The target was a HicB family toxin-antitoxin protein from Mycobacteriales.

Target sequence: MNKTYEVRVTRDGRWWMVRIPELDELTQARRIGEVPRMAREAVALHLGVPVDRVAVEVTIEVADLPVSELIRAVLEHRSRAEELAKQALAESKSLARELASRDVPMRDIGEMLHLSHQRVHQLVEK

Starting binder sequence: SKAEELLKAGQAVSKLQKEVVEIAMKDKGENAEEIEKESEKLFIILNKLKRKLYAQAFKEAAQ

Here is the predicted structure of the unmutated complex.
């Protein structure tokens, strides 16, 4: 694989400005998802090589926001929320089965766990 | 070669496109909105053209 080019992305009006400082290249994109393509095309044309041989590393800068750090925090918190949801499901399943084994009616289990009768039935069935 | 000529043309279009972007960024005066609209139109046209030139150059080189 060839060298990876650093790409700096900023917001200017309705455009994402796409800069490749090493090559003194500049292009733009309407949507953030288009940035890698626009950057790779600019580098490919500058060097005269096929675009599939170009690697880029994109850094997004929005005013004075530490975007990379904030995105990391958001994704970390989302991951933790998913783990907690998984744990709560496992605990609900375990408790529903314990209550069912003690002859608590499924309807009452649902009211105790704040789950529908259908949902309790699903948890107890395996 | 024809592939080399197409690549050079694409590079020239890309250079022009960069200049259009730079001009639009500098103009913050009373006509800034109109200049941004016209530069956006030109950017789109140049982008389509450079992509066509690049694709034709790649196709030509693969012969």
């Amino acid at each position: 694989m060839n060298k990876t080019y650093e790409v700096r992305v900023t917001r200017d009006g309705r455009w994402w400005m796409v800069r490749i400082p090493e090559l003194d290249e500049l292009t733009q994109a309407r949507r953030i998802g288009e940035v890698p393509r626009m950057a790779r095309e600019a580098v490919a044309l500058h060097l005269g090589v096929p675009v599939d041989r170009v690697a880029v590393e994109v850094t997004i800068e929005v005013a004075d926001l530490p975007v990379s750090e904030l995105i990391r925090a958001v994704l970390e918190h989302r991951s933790r929320a998913e783990e907690l949801a998984k744990q709560a499901l496992a605990e609900s399943k375990s408790l529903a089965r314990e209550l069912a084994s003690r002859d608590v009616p499924m309807r009452d289990i649902g009211e105790m766990l704040h789950l529908s009768h259908q949902r309790v039935h699903q948890l107890v069935e395996k | 070669s024809k592939a080399e000529e197409l690549l050079k043309a694409g590079q020239a279009v890309s250079k022009l496109q960069k200049e259009v972007v730079e001009i639009a960024m500098k103009d913050k005066g009373e006509n800034a909105e109109e200049i941004e609209k016209e530069s956006e139109k030109l950017f789109i046209i140049l982008n389509k053209l450079k992509r066509k030139l690049y694709a034709q150059a790649f196709k030509e080189a693969a012969q």

All structures and outcomes described here were predicted by a model, not measured in an experiment.

Round 1 changed binder phenylalanine 43 to asparagine. The ring, on the second helix, had rested against the target's Trp15, Gln28 and Met38. Per the model, binding fell relative to the starting design, which remained the current lead. The variant could not be placed reliably on the target, and a small polar amide was probably a poor cover for this largely nonpolar patch.

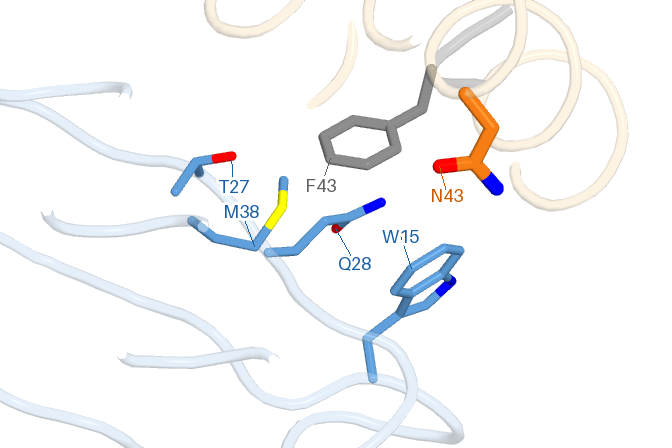
Phenylalanine 43 (gray) to asparagine (orange), overlaid on the earlier pose, with target Trp15, Gln28 and Met38 in blue. Only one of the repeated predictions is pictured each time, with dashes for its possible hydrogen bonds; the text counts only contacts that most of the models share.

Round 2 changed lysine 50 to glutamate, at a second-helix position that had touched the target's Leu45. The substitution weakened predicted affinity. No dependable bound structure emerged, but reversing the charge may have set up repulsion with the target's nearby Glu41.

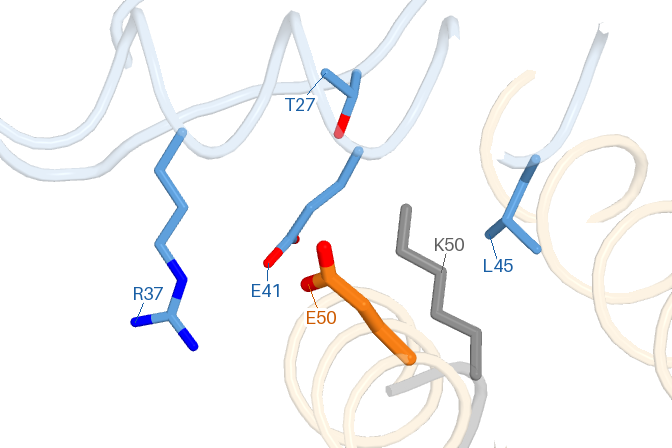
Lysine 50 to glutamate, overlaid on the earlier pose, with target Glu41 and Leu45.

Round 3 changed tyrosine 54 to glutamate, a turn further along the helix. The tyrosine had lain against target Ala44, Leu45, Pro50 and Val51 and hydrogen-bonded to the backbone of Val49 and Val51. Glutamate made for a worse predicted binder. Its contacts were uncertain, though putting a charge in place of a ring among these nonpolar residues was likely costly.

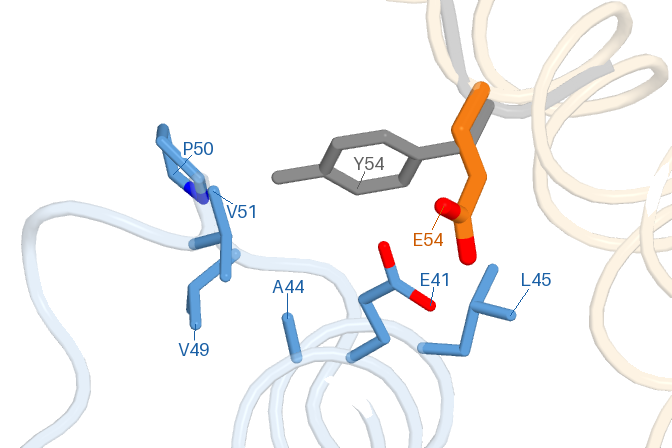
Tyrosine 54 to glutamate, overlaid on the earlier pose, with target Ala44, Leu45, Pro50 and Val51.

Round 4 changed arginine 51 to lysine. This second-helix arginine had leaned on the target's Glu41 and formed a salt bridge with it, close to the like charge of target Arg37. The variant was predicted to bind less strongly. The model settled on no clear arrangement. Since the charge was preserved, arginine's reach or its broad guanidinium group may have mattered.

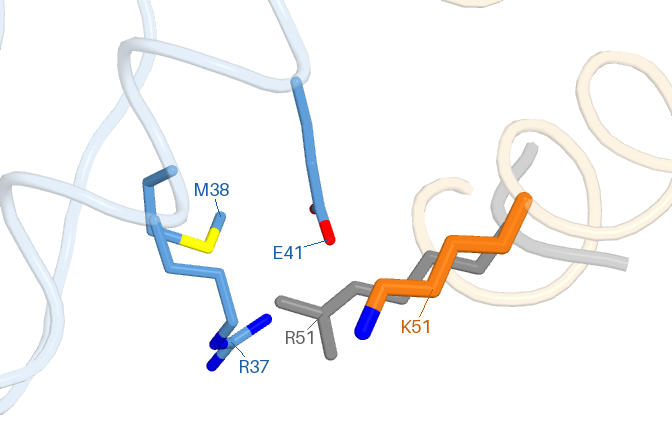
Arginine 51 to lysine, with target Arg37, Met38 and Glu41.

Round 5 changed lysine 18 to methionine and asparagine 47 to serine. On the first helix, the lysine had touched target Leu26 and held Asp24 through a salt bridge and a backbone hydrogen bond. On the second, the asparagine had only grazed target Met38. The pair was expected to weaken binding. Losing the lysine's polar contacts was a plausible cause, but the new geometry was unresolved and neither substitution was tried alone.

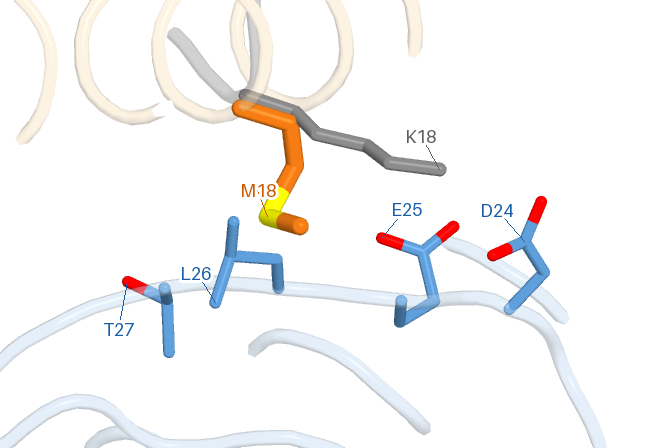
Lysine 18 to methionine, overlaid on the earlier pose, with target Asp24, Glu25 and Leu26.

Round 6 examined glutamate 40 to glutamine and phenylalanine 58 to tyrosine, both on the second helix. The glutamate had contacted target Trp15 and paired with Arg30, while the phenylalanine had sat against target Pro50. Modelled binding was diminished, and no trustworthy complex resulted. Neutralizing the glutamate would have removed its salt bridge, although the added hydroxyl at position 58 could also have contributed.

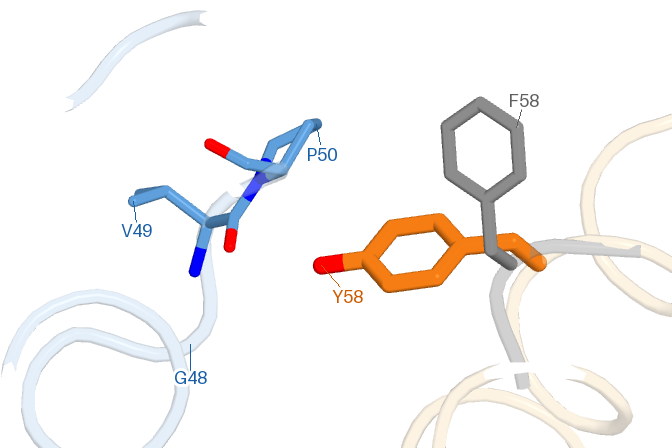
Phenylalanine 58 to tyrosine, overlaid on the earlier pose, with target Gly48, Val49 and Pro50.

Round 7 changed glutamine 11 to arginine and phenylalanine 43 to methionine. The first-helix glutamine had touched target Leu45 and hydrogen-bonded to its backbone, and the phenylalanine had covered target Trp15, Gln28 and Met38. Per the model, binding dropped below that of the current lead. The variant's placement was uncertain. A disturbed hydrogen bond, the loss of the flat ring, or both could have been responsible.

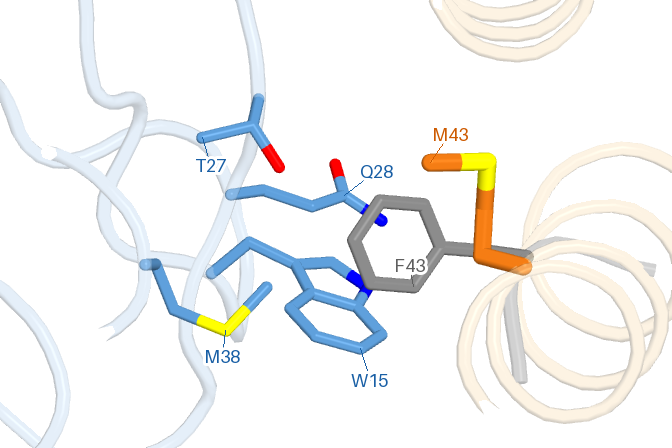
Phenylalanine 43 to methionine, overlaid on the earlier pose, with target Trp15, Gln28 and Met38.

Round 8 changed valine 21 to serine, where the first helix had met Leu26 and Gln28 on a target strand. This lowered predicted affinity. New contacts could not be assigned, but the smaller, polar serine presumably gave up the valine's nonpolar fit against the strand.

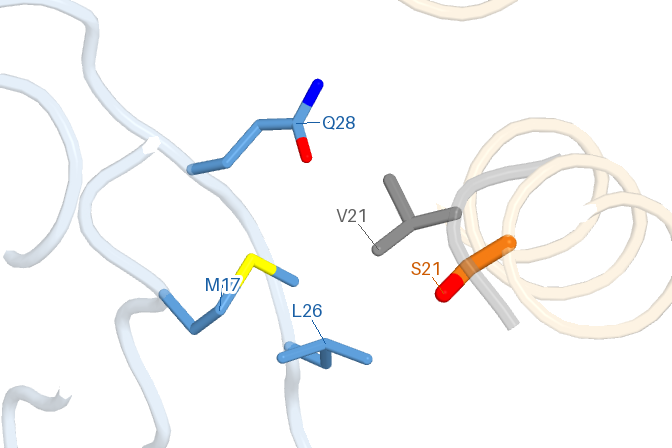
Valine 21 to serine, overlaid on the earlier pose, with target Met17, Leu26 and Gln28.

Round 9 changed glutamate 40 to methionine and arginine 51 to serine. These residues had formed salt bridges with the target's Arg30 and Glu41, respectively. Together the substitutions made for a worse binder in the model, with no well-defined bound position. Neither replacement could keep its predecessor's charge pairing, which may explain the decline, though their shares could not be separated.

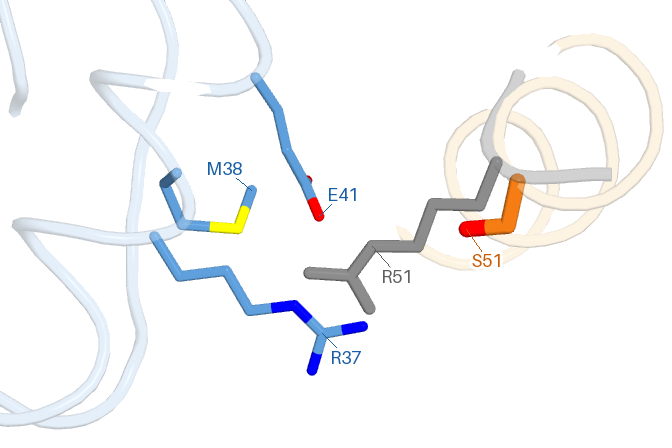
Arginine 51 to serine, overlaid on the earlier pose, with target Arg37, Met38 and Glu41.

Round 10 changed alanine 24 to arginine, late in the first helix, where the alanine had made no consistent contact with the target. The variant was predicted to bind far more strongly and became the current lead. Arg24 formed a salt bridge with target Asp12, lay against Trp15 and hydrogen-bonded to Gln28. Elsewhere, binder Glu36 gained a hydrogen bond to target Trp15, and binder Lys18 lost its salt bridge to target Asp24. The long side chain apparently reached a cluster of acidic, aromatic and polar groups that suited arginine and lay beyond alanine's range.

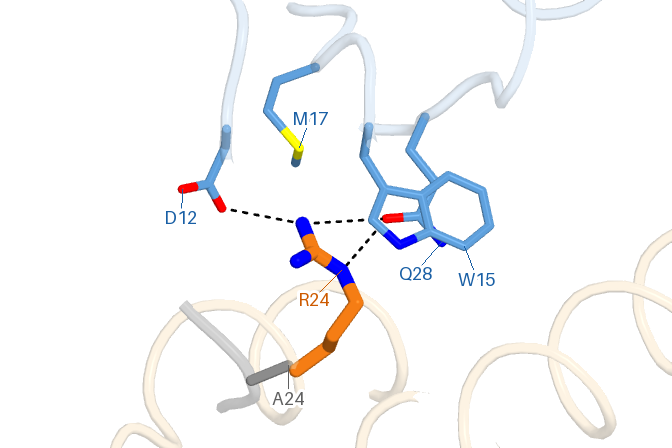
Alanine 24 to arginine, with target Asp12, Trp15, Met17 and Gln28.

Round 11 changed glutamate 36 to methionine and glutamate 40 to phenylalanine. Both second-helix glutamates had paired with target Arg30, with the first also hydrogen-bonding to target Trp15 and the second resting against it. The substitutions were expected to weaken binding greatly. The model found no convincing way to seat the variant. Removing both acids probably left the target's Arg30 without a charge partner, a role that nonpolar bulk could not fill.

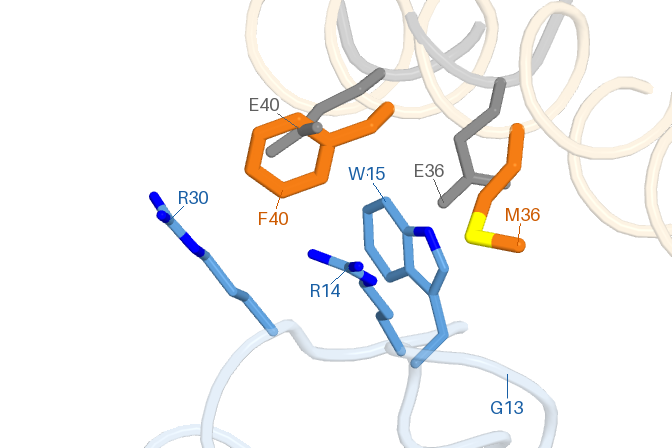
Glutamate 36 to methionine and glutamate 40 to phenylalanine, with target Arg14, Trp15 and Arg30.

Round 12 examined asparagine 47 to aspartate. In the current lead, the asparagine had only brushed target Met38 and Glu41. Computed binding was reduced. The aspartate put a negative charge near target Glu41, and binder Arg51 no longer rested on target Arg37, although binder Lys18 regained its salt bridge to target Asp24. With the side chain's shape almost unchanged, repulsion was the likeliest cause.

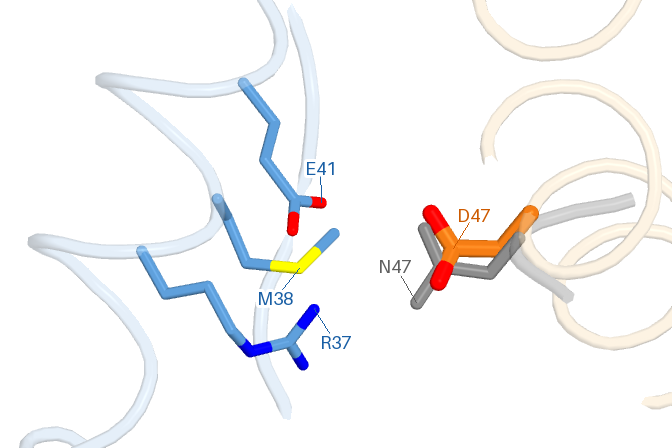
Asparagine 47 to aspartate, with target Arg37, Met38 and Glu41.

Round 13 changed serine 14 to proline, midway along the first helix, where the serine had made only glancing contact with target Leu45. Per the model, binding fell far below that of the current lead. Yet the proline settled against Leu45, and binder Lys18 and Lys50 gained salt bridges to target Asp24 and Glu41, respectively. These contacts did not explain the loss. Proline lacks the backbone hydrogen that a helix needs for its own bonding, so it may have strained the binder.

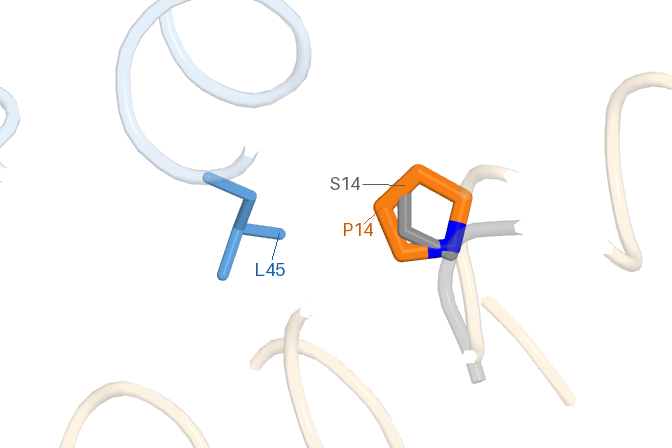
Serine 14 to proline, with target Leu45.

Round 14 changed lysine 50 to arginine and tyrosine 54 to phenylalanine. The lysine had touched target Leu45, while the tyrosine had covered target Ala44, Leu45, Pro50 and Val51 and hydrogen-bonded to the neighboring backbone. The pair improved predicted affinity and joined Arg24 in the current lead. Arg50 kept the Leu45 contact and added packing and a salt bridge with target Glu41. Phe54 stayed against target Ala44, Leu45 and Val51, without the hydrogen bonds or the Pro50 contact. The new salt bridge may have helped, and the hydroxyl seemed dispensable in this combination, but neither substitution could be credited alone.

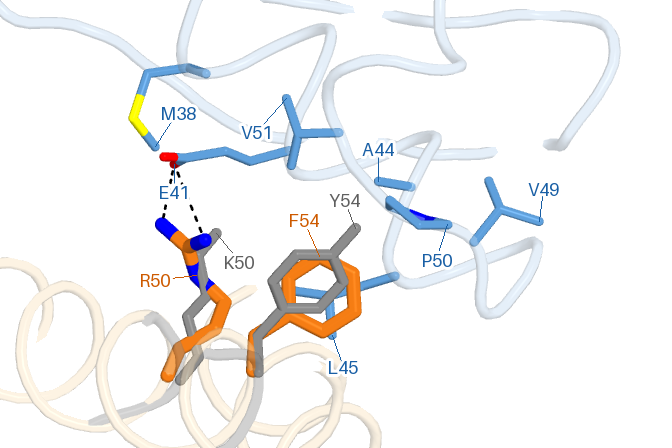
Lysine 50 to arginine and tyrosine 54 to phenylalanine, with target Glu41, Ala44, Leu45 and Val51.

Round 15 changed arginine 24 to glutamate and phenylalanine 54 to methionine. The arginine had engaged target Asp12, Trp15 and Gln28, and the ring had met target Ala44, Leu45 and Val51. The combination made for a worse predicted binder. Met54 kept the same neighbors, while Glu24 touched target Trp15 and hydrogen-bonded to it and to Gln28. Binder Lys18 again paired with target Asp24, and binder Val21 gained contact with target Met17 and Thr27. The lost salt bridge to target Asp12 may have outweighed these gains, though methionine's flexibility could also have cost something.

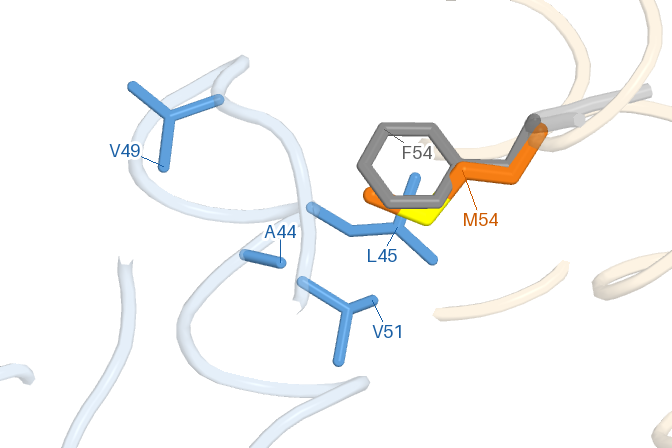
Phenylalanine 54 to methionine, with target Ala44, Leu45, Val49 and Val51.

Round 16 changed arginine 24 to tyrosine and phenylalanine 43 to asparagine. The arginine had spanned target Asp12, Trp15 and Gln28, and the phenylalanine by then lay on target Gln28 and Met38. The variant was predicted to bind much less strongly. Tyr24 met target Trp15 and Met17 and hydrogen-bonded to the backbone of Asp12, while Asn43 touched only target Trp15. Binder Glu36 gained contact with target Arg14, and binder Arg50 lost its packing against target Glu41. Asparagine had already been unfavorable alone in round 1, and giving up Arg24's salt bridge probably added to the damage.

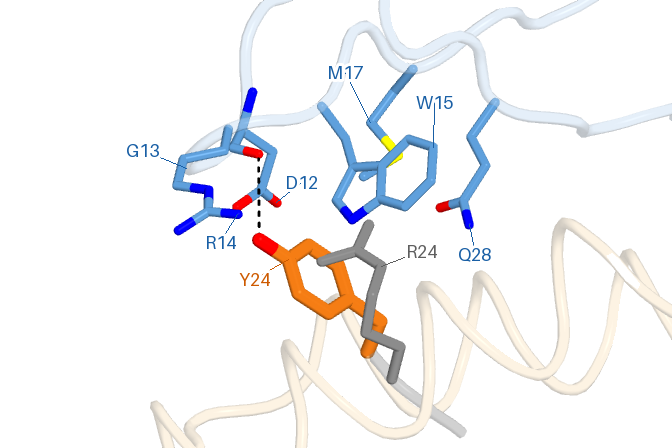
Arginine 24 to tyrosine, with target Asp12, Trp15, Met17 and Gln28.

Round 17 changed arginine 51 to tyrosine. The arginine had lain along target Arg37 and Glu41, forming a salt bridge with the latter. The substitution was expected to weaken binding sharply. The tyrosine scarcely reached Glu41, and binder Arg50 also lost its packing there, although binder Lys18 recovered its pairing with target Asp24. Taken with the lysine result, this suggested that the site needed both the charge and the shape of arginine.

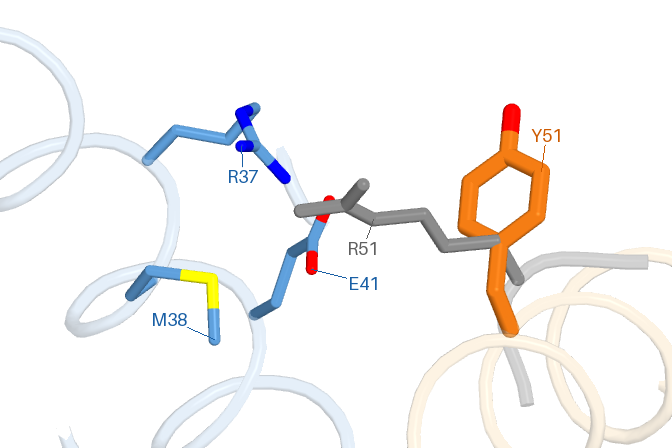
Arginine 51 to tyrosine, with target Arg37, Met38 and Glu41.

Round 18 examined glutamine 11 to leucine. The glutamine had rested on target Leu45 and hydrogen-bonded to its backbone. Modelled binding was diminished. Leucine kept the nonpolar contact but could not make the hydrogen bond, and binder Arg50 no longer lay closely against target Glu41. The amide's grip on the target backbone was probably worth more than added hydrophobicity.

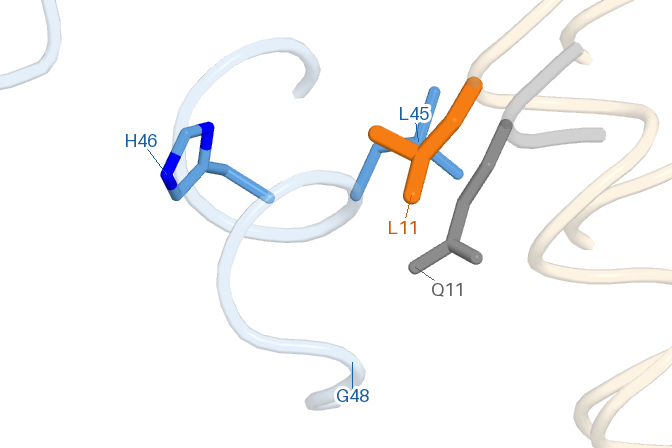
Glutamine 11 to leucine, with target Leu45, His46 and Gly48.

Round 19 changed serine 14 to tyrosine, at the first-helix position that had only skimmed target Leu45. Per the model, binding rose above that of the current lead, and the substitution was kept. The tyrosine lay against target Glu25, Ala42 and Leu45 and hydrogen-bonded to Glu25 and the backbone of Leu26. Binder Lys18 traded its contact with target Leu26 for a salt bridge to Glu25, and binder Phe54 gained contact with target Val49. The ring likely filled space that serine had left open, while carrying a hydroxyl far enough to find polar partners.

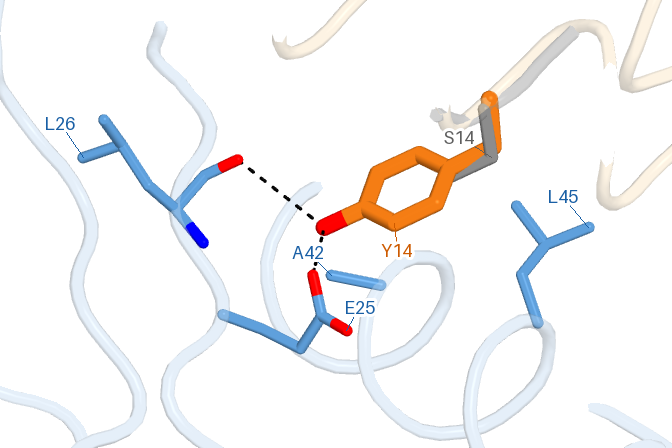
Serine 14 to tyrosine, with target Glu25, Leu26, Ala42 and Leu45.

The best design combined serine 14 to tyrosine, alanine 24 to arginine, lysine 50 to arginine and tyrosine 54 to phenylalanine. It was predicted to bind far better than the starting design, and its interface was modelled with confidence.

Final binder sequence: SKAEELLKAGQAVYKLQKEVVEIRMKDKGENAEEIEKESEKLFIILNKLRRKLFAQAFKEAAQ

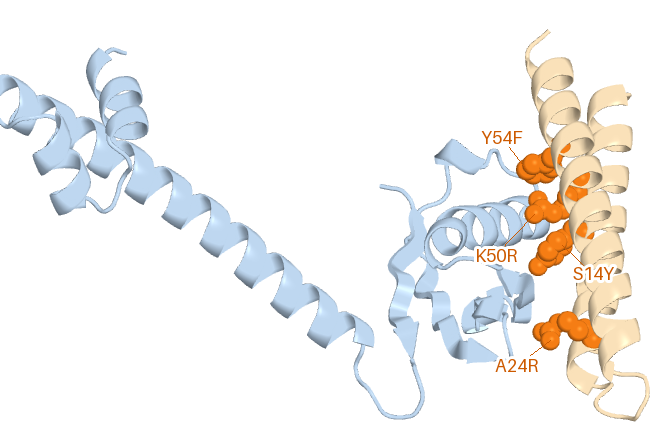
The whole final complex, with the target in pale blue, the binder in pale orange and the side chains that differ from the start as orange spheres.

On the binder's first helix, the predictions favored long side chains that combined packing with polar bonds. Arginine at position 24, reaching target Asp12, Trp15 and Gln28, gave the largest gain, and tyrosine at 14 helped by fitting among target Glu25, Ala42 and Leu45. Position 11 did better with a glutamine bonded to the backbone of target Leu45 than with leucine, and position 21 did better with a nonpolar valine against target Leu26 than with serine.

On the second helix, the predictions favored aromatic rings at 43, over target Gln28 and Met38, and at 54, over target Ala44, Leu45 and Val51. They also favored arginine in particular at 51, paired with target Glu41. Support for arginine at 50, for glutamates at 36 and 40 near target Trp15 and Arg30, and for keeping binder Lys18 and Phe58 came only from paired substitutions and was less certain. The choices to avoid, by the same predictions, were acids at 47 or 50 near target Glu41, a small polar or charged residue in place of the rings at 43 and 54, and proline within the first helix at 14.